Student: The target is the cell division protein ZapA from Bacillus thuringiensis: MSQQKGKKSRINVEIYGQQYSVVGDESTSHIRMVAAIVDDKMRELNAKNPSLDTSRLAVLTAVNVIHDYIKLKEEHEKLKESMTKKGME

The starting binder is an antibody Fv: VH: EVQLVQSGAEVKKPGSSVKVSCKASGGTLSGYFVSWVRQAPGQGLEWMGGILPVSGTTNYAQKFQGRVTITADESTSTAYMELSSLRSEDTAVYYCARPDSTDPLYQFELPSWGQGTLVTVSS VL: NFMLTQPHSVSESPGKTVTISCTRSSGKGKLPYVYWYQQRPGSAPTTVIYRDDERPSGVPDRFSGSIDSSSNSASLTISGLKTEDEADYYCQSFSVWKKIIVFGGGTKLTVL

Folding the sequences together gives this model.
């Protein structure tokens, strides 16, 4: 729960029943939130694919997250184009 | 600083529909996930759904699926929420709310709220 | 979908400290960011805490937020209670993947 400017944060998080030590440039609150989002996705995908072991589930999660990132990037580019067009008119 | 200005109070009969508007003043709705939240008298806040106007993407709370339609008009910076097949239990204040950032990480934040629109459903 | 559980009401004397809990119940999902809103009668909610523990400009530092990961819960703590703090308080969170917003049931704070 500390805010760090230019300092690495380290926090232990639980993701899908396992503990991890995560280090990053963002606050401990941010890192905790990211871990919760990954955990939530793993549980969603497990419900759709209940026979996967945890290792395969983690890979499937990564694939899905990258797919969603790509879709989000496409939506962001459309927003930038829309705002540029409105600003010119 | 954006202000969200909603349409006025409405009195409706059971079985009818209501459409509430939410206009951005001093800002825009484009790129912001605009949410609709209602509050029945003496009750808590209840998220109904939302829209990302730039793509037209909507999502609805399961409770309202099939009765609520959320739309937006980017040219007028206005979002709309329409609730059909009204019942007395739909009597509530309806709020629109918007994040302050277009960052996808923060689209579920509700720092900016409209003034609320009272919808009364009575026979 | 998940639920956020808050106590229905809390009360405490002026100058004292109160803590309002918000627990993600059911299932094994973890609570992401939590937001806290204050609502006075006849008014729209206003943010008092965002992203777990951040205060918007103008919110006094006697309001603080925290997360307890072991109990999958958040807390709003208000120290030095004043009569103007009497209001309804809601926690809020979300699911990124289901693209839904969830509010707690709300807590009525009485300052006696």
């Amino acid at each position: 729960m500390s805010q760090q400017k230019g300092k690495k944060s380290r926090i232990n998080v639980e993701i899908y029943g396992q503990q991890y030590s995560v280090v990053g440039d963002e606050s401990t609150s941010h890192i905790r939130m990211v871990a919760a989002i990954v955990d939530d996705k793993m549980r969603e995908l497990n419900a759709k694919n209940p026979s996967l072991d945890t290792s395969r589930l983690a890979v499937l999660t990564a694939v899905n997250v990258i797919h969603d990132y790509i879709k989000l990037k496409e939506e962001h580019e459309k927003l930038k184009e829309s705002m540029t067009k409105k600003g010119m008119e | 600083e954006v202000q969200l200005v909603q349409s006025g109070a409405e009195v409706k009969k059971p079985g009818s529909s209501v459409k509430v508007s939410c206009k951005a003043s001093g800002g825009t709705l484009s790129g912001y996930f605009v949410s609709w939240v209602r509050q029945a008298p003496g009750q808590g806040l209840e998220w109904m759904g939302g829209i990302l106007p730039v793509s037209g993407t909507t999502n609805y709370a399961q409770k309202f699926q099939g009765r609520v339609t959320i739309t937006a008009d980017e040219s007028t910076s206005t979002a709309y929420m329409e609730l059909s097949s009204l019942r007395s239990e739909d009597t509530a204040v309806y709020y629109c709310a918007r994040p302050d950032s277009t960052d996808p990480l923060y689209q579920f934040e509700l720092p900016s709220w409209g003034q609320g629109t009272l919808v009364t459903v009575s026979s | 979908n998940f639920m956020l559980t808050q106590p229905h009401s809390v009360s405490e004397s002026p100058g004292k400290t109160v803590t309002i809990s918000c627990t993600r119940s059911s299932g094994k999902g973890k609570l992401p960011y939590v937001y806290w809103y204050q609502q006075r009668p006849g008014s729209a909610p206003t943010t008092v805490i965002y992203r777990d523990d951040e205060r918007p400009s103008g919110v006094p530092d006697r309001f603080s937020g925290s997360i307890d990961s072991s109990s999958n819960s958040a807390s709003l703590t208000i120290s030095g209670l004043k009569t103007e703090d009497e209001a309804d308080y809601y926690c809020q969170s979300f699911s990124v993947w289901k693209k839904i917003i969830v509010f707690g049931g709300g807590t009525k704070l009485t300052v006696l």

Where do they meet?

Tutor: Mostly along ZapA's helices. H: and L: mark the binder's heavy and light chains, numbered sequentially, and target residues have no prefix. The light chain covers S29 to R43, including the charged R32 and D40, and reaches E14. The heavy chain meets the hydrophobic M33, L72 and L79, plus K86. All structures and binding effects here are computed predictions, with no experimental measurements behind them.

Student: The first candidate changes two CDR-H3 residues that have no stable target contact. Is binding increased, decreased or unchanged by H:F108Y with H:P111L?

Tutor: Predicted binding is essentially unchanged. Neither replacement engages ZapA, which probably explains it, although a salt bridge appears between L:E54 and K5. The start remains the running best.

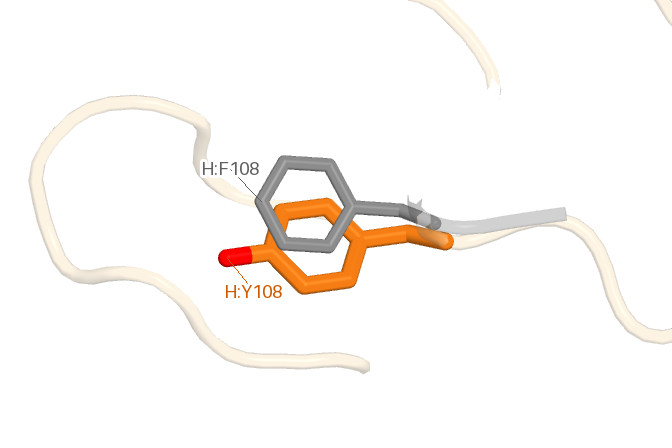
H:F108Y has no target residue near enough to draw; close-ups show old side chains in gray, new ones in orange and target residues in blue. The close-ups each come from a single predicted structure, whose polar contacts are dashed; the description keeps to bonds found in a majority of the models.

Student: H:T28 in CDR-H1 has no lasting contact, while L:S95 in CDR-L3 hydrogen-bonds to D40. Do H:T28Y and L:S95R give ZapA a stronger partner?

Tutor: Yes, a stronger predicted partner, and the new running best. The tyrosine rests against M88, and the arginine forms a salt bridge with D40. Either hydrophobic burial or charge pairing could help, and this candidate cannot separate them.

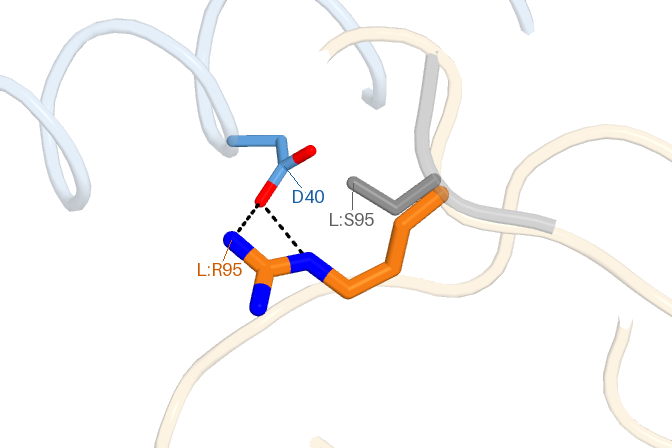
L:S95R is shown with target D40.

Student: H:S30 grazes L79, and L:Y33 in CDR-L1 lies against S29, H30 and M33. Does the H:S30Y, L:Y33F candidate show enhanced affinity?

Tutor: No, modelled affinity is diminished, so both are dropped. H:Y30 meets L79 and S82, and L:F33 keeps the same neighbours, but H:V54 loses L79 and L:K28 loses its packing with R43. Those shifts or the missing L:Y33 hydroxyl may be responsible.

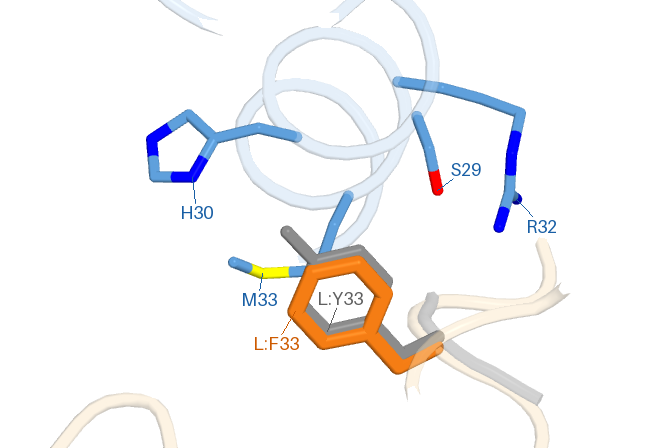
L:Y33F is shown with target S29, H30, R32 and M33.

Student: H:D103 in CDR-H3 makes no persistent contact. What happens to affinity with H:D103G?

Tutor: Computed affinity holds steady, and the aspartate stays. Glycine makes no contact either. CDR-H1 gains contacts with S82, M83 and K86, perhaps offset by losses elsewhere at L79, R43 and S29.

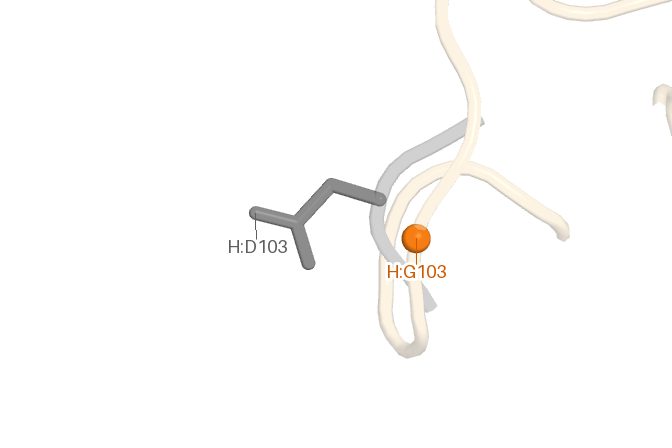
H:D103G is shown with no target residue within drawing range.

Student: H:V54 in CDR-H2 sits against L79. Following H:V54Y, how does the binder compare with the running best?

Tutor: It is predicted to bind slightly better and is carried forward. The ring spans K78 and L79, though H:T102 loses L79. Broader coverage of the helix might contribute, but the margin is small.

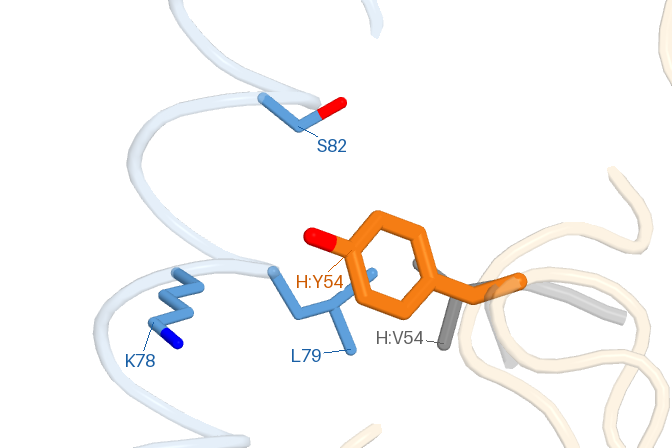
H:V54Y is shown with target K78, L79 and S82.

Student: With that tyrosine now on K78 and L79, how would you classify the effect of H:Y54I?

Tutor: Expected binding is about unchanged, so tyrosine stays. Isoleucine holds only L79, H:T102 regains L79, and some packing on M33 and S29 disappears. Apparently neither the ring nor the K78 contact is essential.

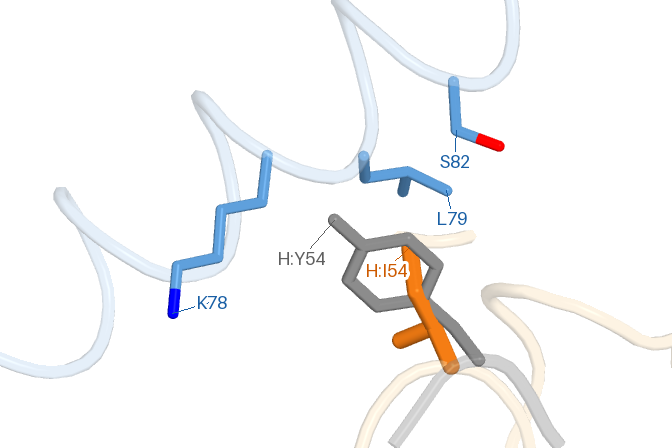
H:Y54I is shown beside target K78, L79 and S82.

Student: H:Y28 rests on M88. Does reverting it with H:Y28T make a stronger partner?

Tutor: No, an equivalent one by prediction, and H:Y28 is retained. Threonine only brushes M83, and H:P104 loses L72, while other residues pick up K86, M83 and E75. Since the tyrosine seems dispensable, L:S95R probably supplies most of their joint gain.

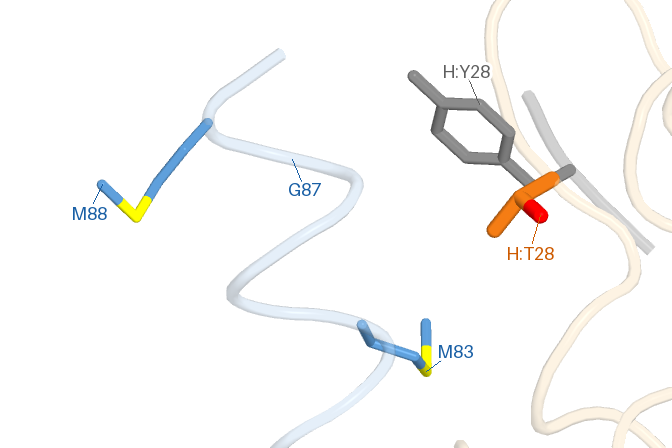
H:Y28T is shown with target M83, G87 and M88.

Student: Besides H:Y28 on M88, L:K28 lies against R43, and L:G29 skims D39 and R43. Is affinity enhanced by H:Y28L, L:K28Y and L:G29Y together?

Tutor: No, predicted affinity is diminished, and none is kept. H:L28 meets G87, both new tyrosines meet R43, and L:Y29 also reaches D40. However, L:K30 loses its packing with E14, as does L:Y33 with S29. Two bulky rings may displace CDR-L1, though no mutation is isolated.

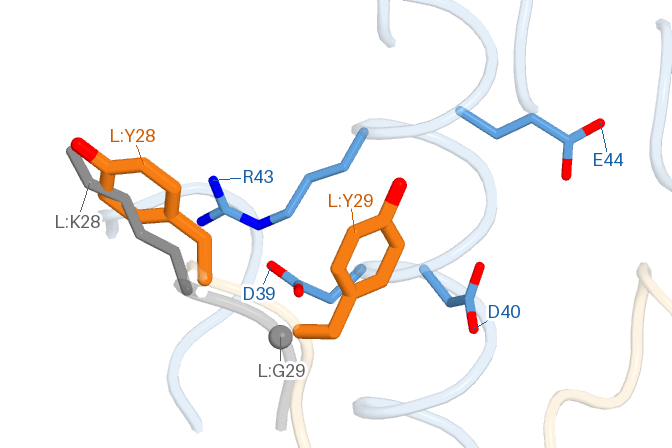
L:G29Y and L:K28Y are shown with target D39, D40, R43 and E44.

Student: H:G31 hardly reaches L79. L:W97 hydrogen-bonds to the I37 backbone and nestles among D40, K41, V65 and D68. What happens to affinity with H:G31F and L:W97K?

Tutor: Computed affinity falls sharply, so the running best stands. The binder can no longer be placed reliably, leaving the new contacts unknown. Lysine probably cannot replace tryptophan's broad, flat surface, but phenylalanine in place of a tiny glycine could also disrupt the fit.

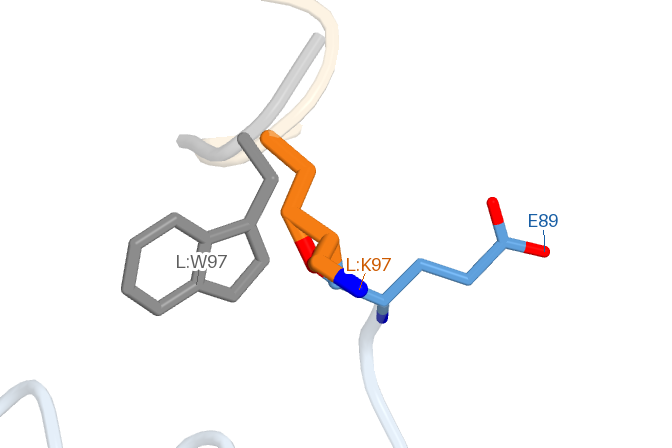
L:W97K is shown with target E89, with the old binder overlaid on the new pose.

Student: L:D52 in CDR-L2 hydrogen-bonds to S29 and forms a salt bridge with R32. Following L:D52W, how does the binder compare?

Tutor: It is expected to bind worse, so aspartate stays. Tryptophan merely grazes S29, the salt bridge goes, and L:L31 and L:P32 lose their backbone hydrogen bonds to R32. The small acidic side chain likely holds R32 in position for that whole network.

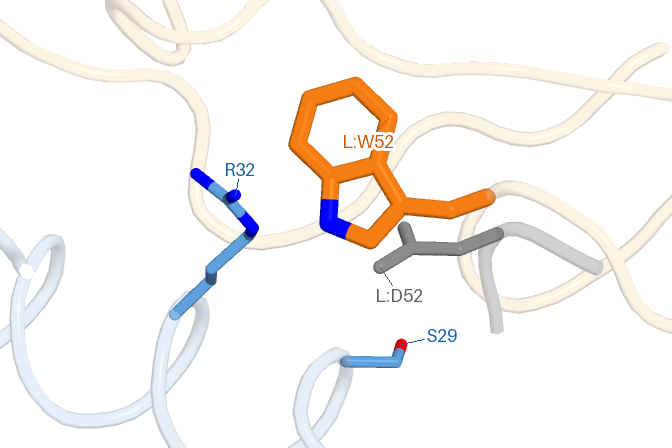
L:D52W is shown with target S29 and R32.

Student: Back at H:Y54, on K78 and L79, is binding increased, decreased or unchanged by H:Y54M?

Tutor: Slightly decreased in the prediction, so tyrosine remains. Methionine touches E75, K78 and L79, while H:Y28 moves from M88 to E89 and H:L105 leaves M33. Contacts alone don't explain this, since isoleucine reaches less of the helix yet matches tyrosine. Methionine's flexibility may carry a cost.

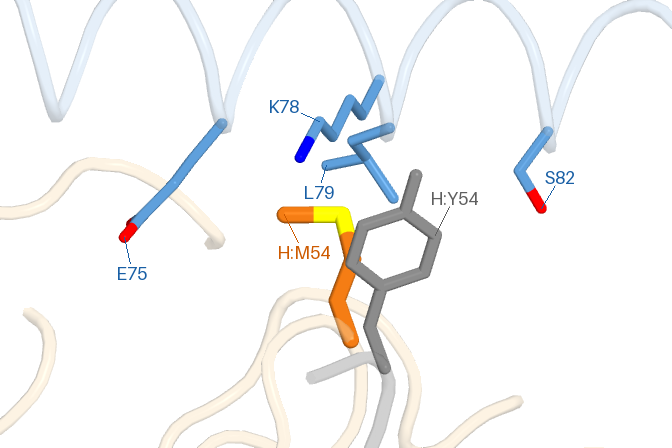
H:Y54M is shown with target E75, K78, L79 and S82.

Student: H:L105 touches M33. L:K30 lies on A36 and pairs with the charge of E14, and L:Y33 covers S29, H30 and M33. Do H:L105F, L:K30G and L:Y33F make a stronger partner?

Tutor: No, a far weaker predicted partner, which is set aside. H:F105 shifts to I37 and L72, L:F33 loses H30, and L:G30 offers only a backbone hydrogen bond to D39. Losing the E14 salt bridge and loosening the loop is a plausible cause, but the three effects are entangled.

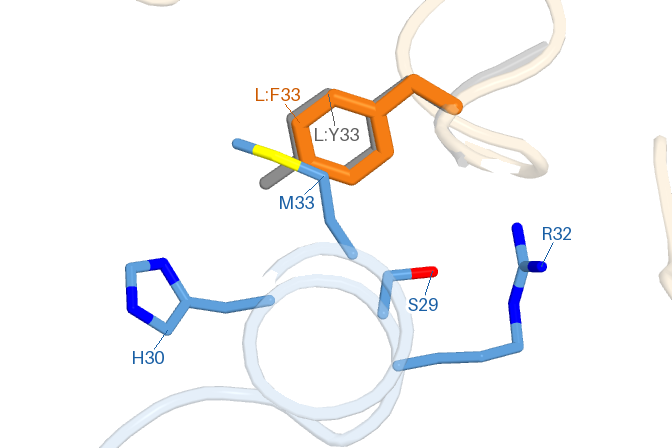
L:Y33F is shown beside target S29, H30, R32 and M33.

Student: H:S30 grazes L79, H:T102 now lacks a stable contact, and H:L105 touches M33. Does combining H:S30Y, H:T102V and H:L105F enhance affinity?

Tutor: Yes, modelled affinity is slightly enhanced, and all three join the running best. H:Y30 lies among L79, M83, K86 and M88 and hydrogen-bonds to S82. H:V102 meets M83, and H:F105 bridges I37 and L72. Together they probably bury more hydrophobic surface. Two of them also appear in rejected candidates, so a losing combination need not condemn each member.

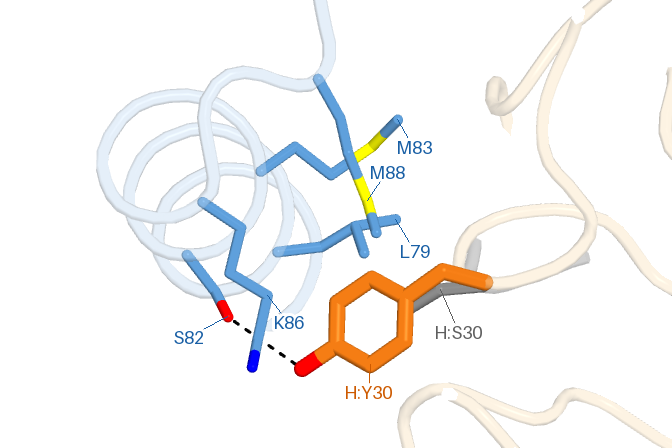
H:S30Y is shown with target L79, S82, M83, K86 and M88.

Student: H:V102 sits on M83, and H:D103 just brushes H76. What happens to affinity with H:V102L and H:D103T?

Tutor: Predicted affinity rises slightly, and both are kept. Leucine still meets M83, while threonine has no lasting contact, so the contacts offer little explanation. A snugger fit or removal of an unpaired charge might contribute.

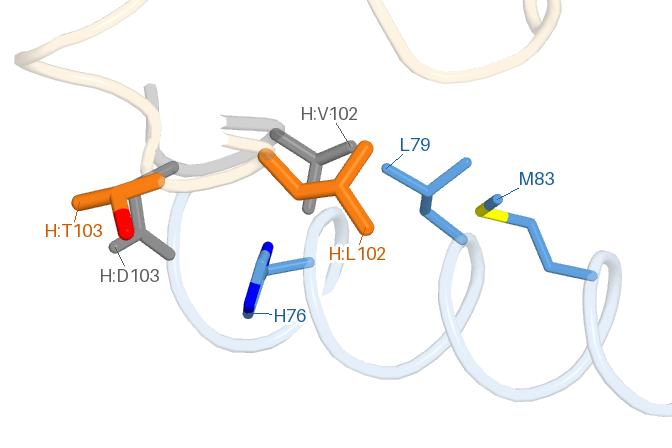
H:V102L and H:D103T are shown with target H76, L79 and M83.

Student: H:Y28 rests on M88, H:Y54 spans K78 and L79, and L:R95 pairs with D40. Following the reversions H:Y28T, H:Y54V and L:R95S, how does the binder compare?

Tutor: It is predicted to bind far worse, so none is adopted. H:T28 skims M83, H:V54 keeps only L79, and L:S95 scarcely reaches D40. H:Y30 also slips off M83, K86 and M88. Given the small individual effects at those two heavy-chain positions, the lost salt bridge is the leading suspect, though the mutations may interact.

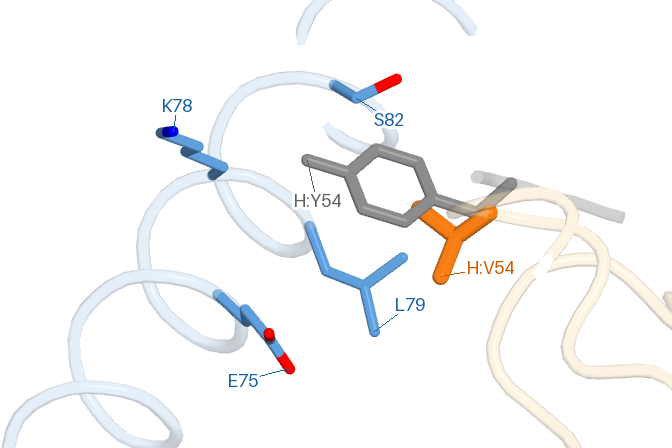
H:Y54V is shown with target E75, K78, L79 and S82.

Student: Which design is best overall?

Tutor: The one carrying H:T28Y, H:S30Y, H:V54Y, H:T102L, H:D103T, H:L105F and L:S95R. It is predicted to bind far better than the start, with a confidently modelled interface. Its sequence is: VH: EVQLVQSGAEVKKPGSSVKVSCKASGGYLYGYFVSWVRQAPGQGLEWMGGILPYSGTTNYAQKFQGRVTITADESTSTAYMELSSLRSEDTAVYYCARPDSLTPFYQFELPSWGQGTLVTVSS VL: NFMLTQPHSVSESPGKTVTISCTRSSGKGKLPYVYWYQQRPGSAPTTVIYRDDERPSGVPDRFSGSIDSSSNSASLTISGLKTEDEADYYCQSFRVWKKIIVFGGGTKLTVL

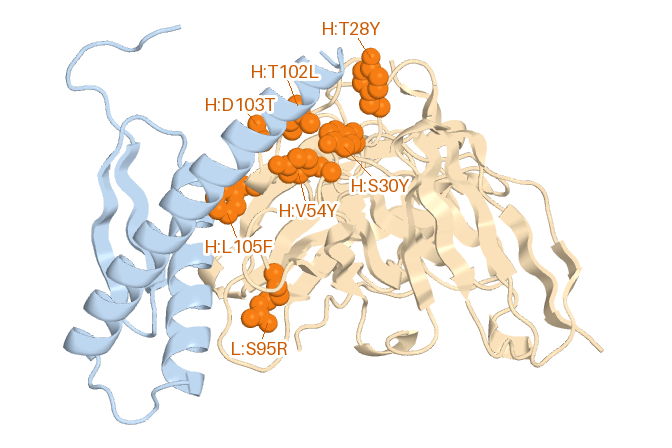
The final complex shows ZapA in pale blue and the binder in pale orange, with side chains that differ from the start as orange spheres.

Student: What does this target want from a binder?

Tutor: On the light chain, the predictions favor complementary charges: L:D52 for R32, which has the most direct support, L:R95 for D40 and L:K30 for E14. They also favor keeping the large aromatic L:W97 beside I37 and K41, though that evidence comes from a paired change.

On the heavy chain, they favor hydrophobic coverage, with H:Y30 and H:L102 around M83 and H:F105 on I37 and L72, supported as a group. Tyrosine or isoleucine suits H:54 against L79, while H:28 accepts tyrosine or threonine.

They argue against trading a salt bridge for bulk, and mildly against methionine at H:54. More tentatively, they discourage crowding CDR-L1 with rings, enlarging H:G31 or removing the L:Y33 hydroxyl.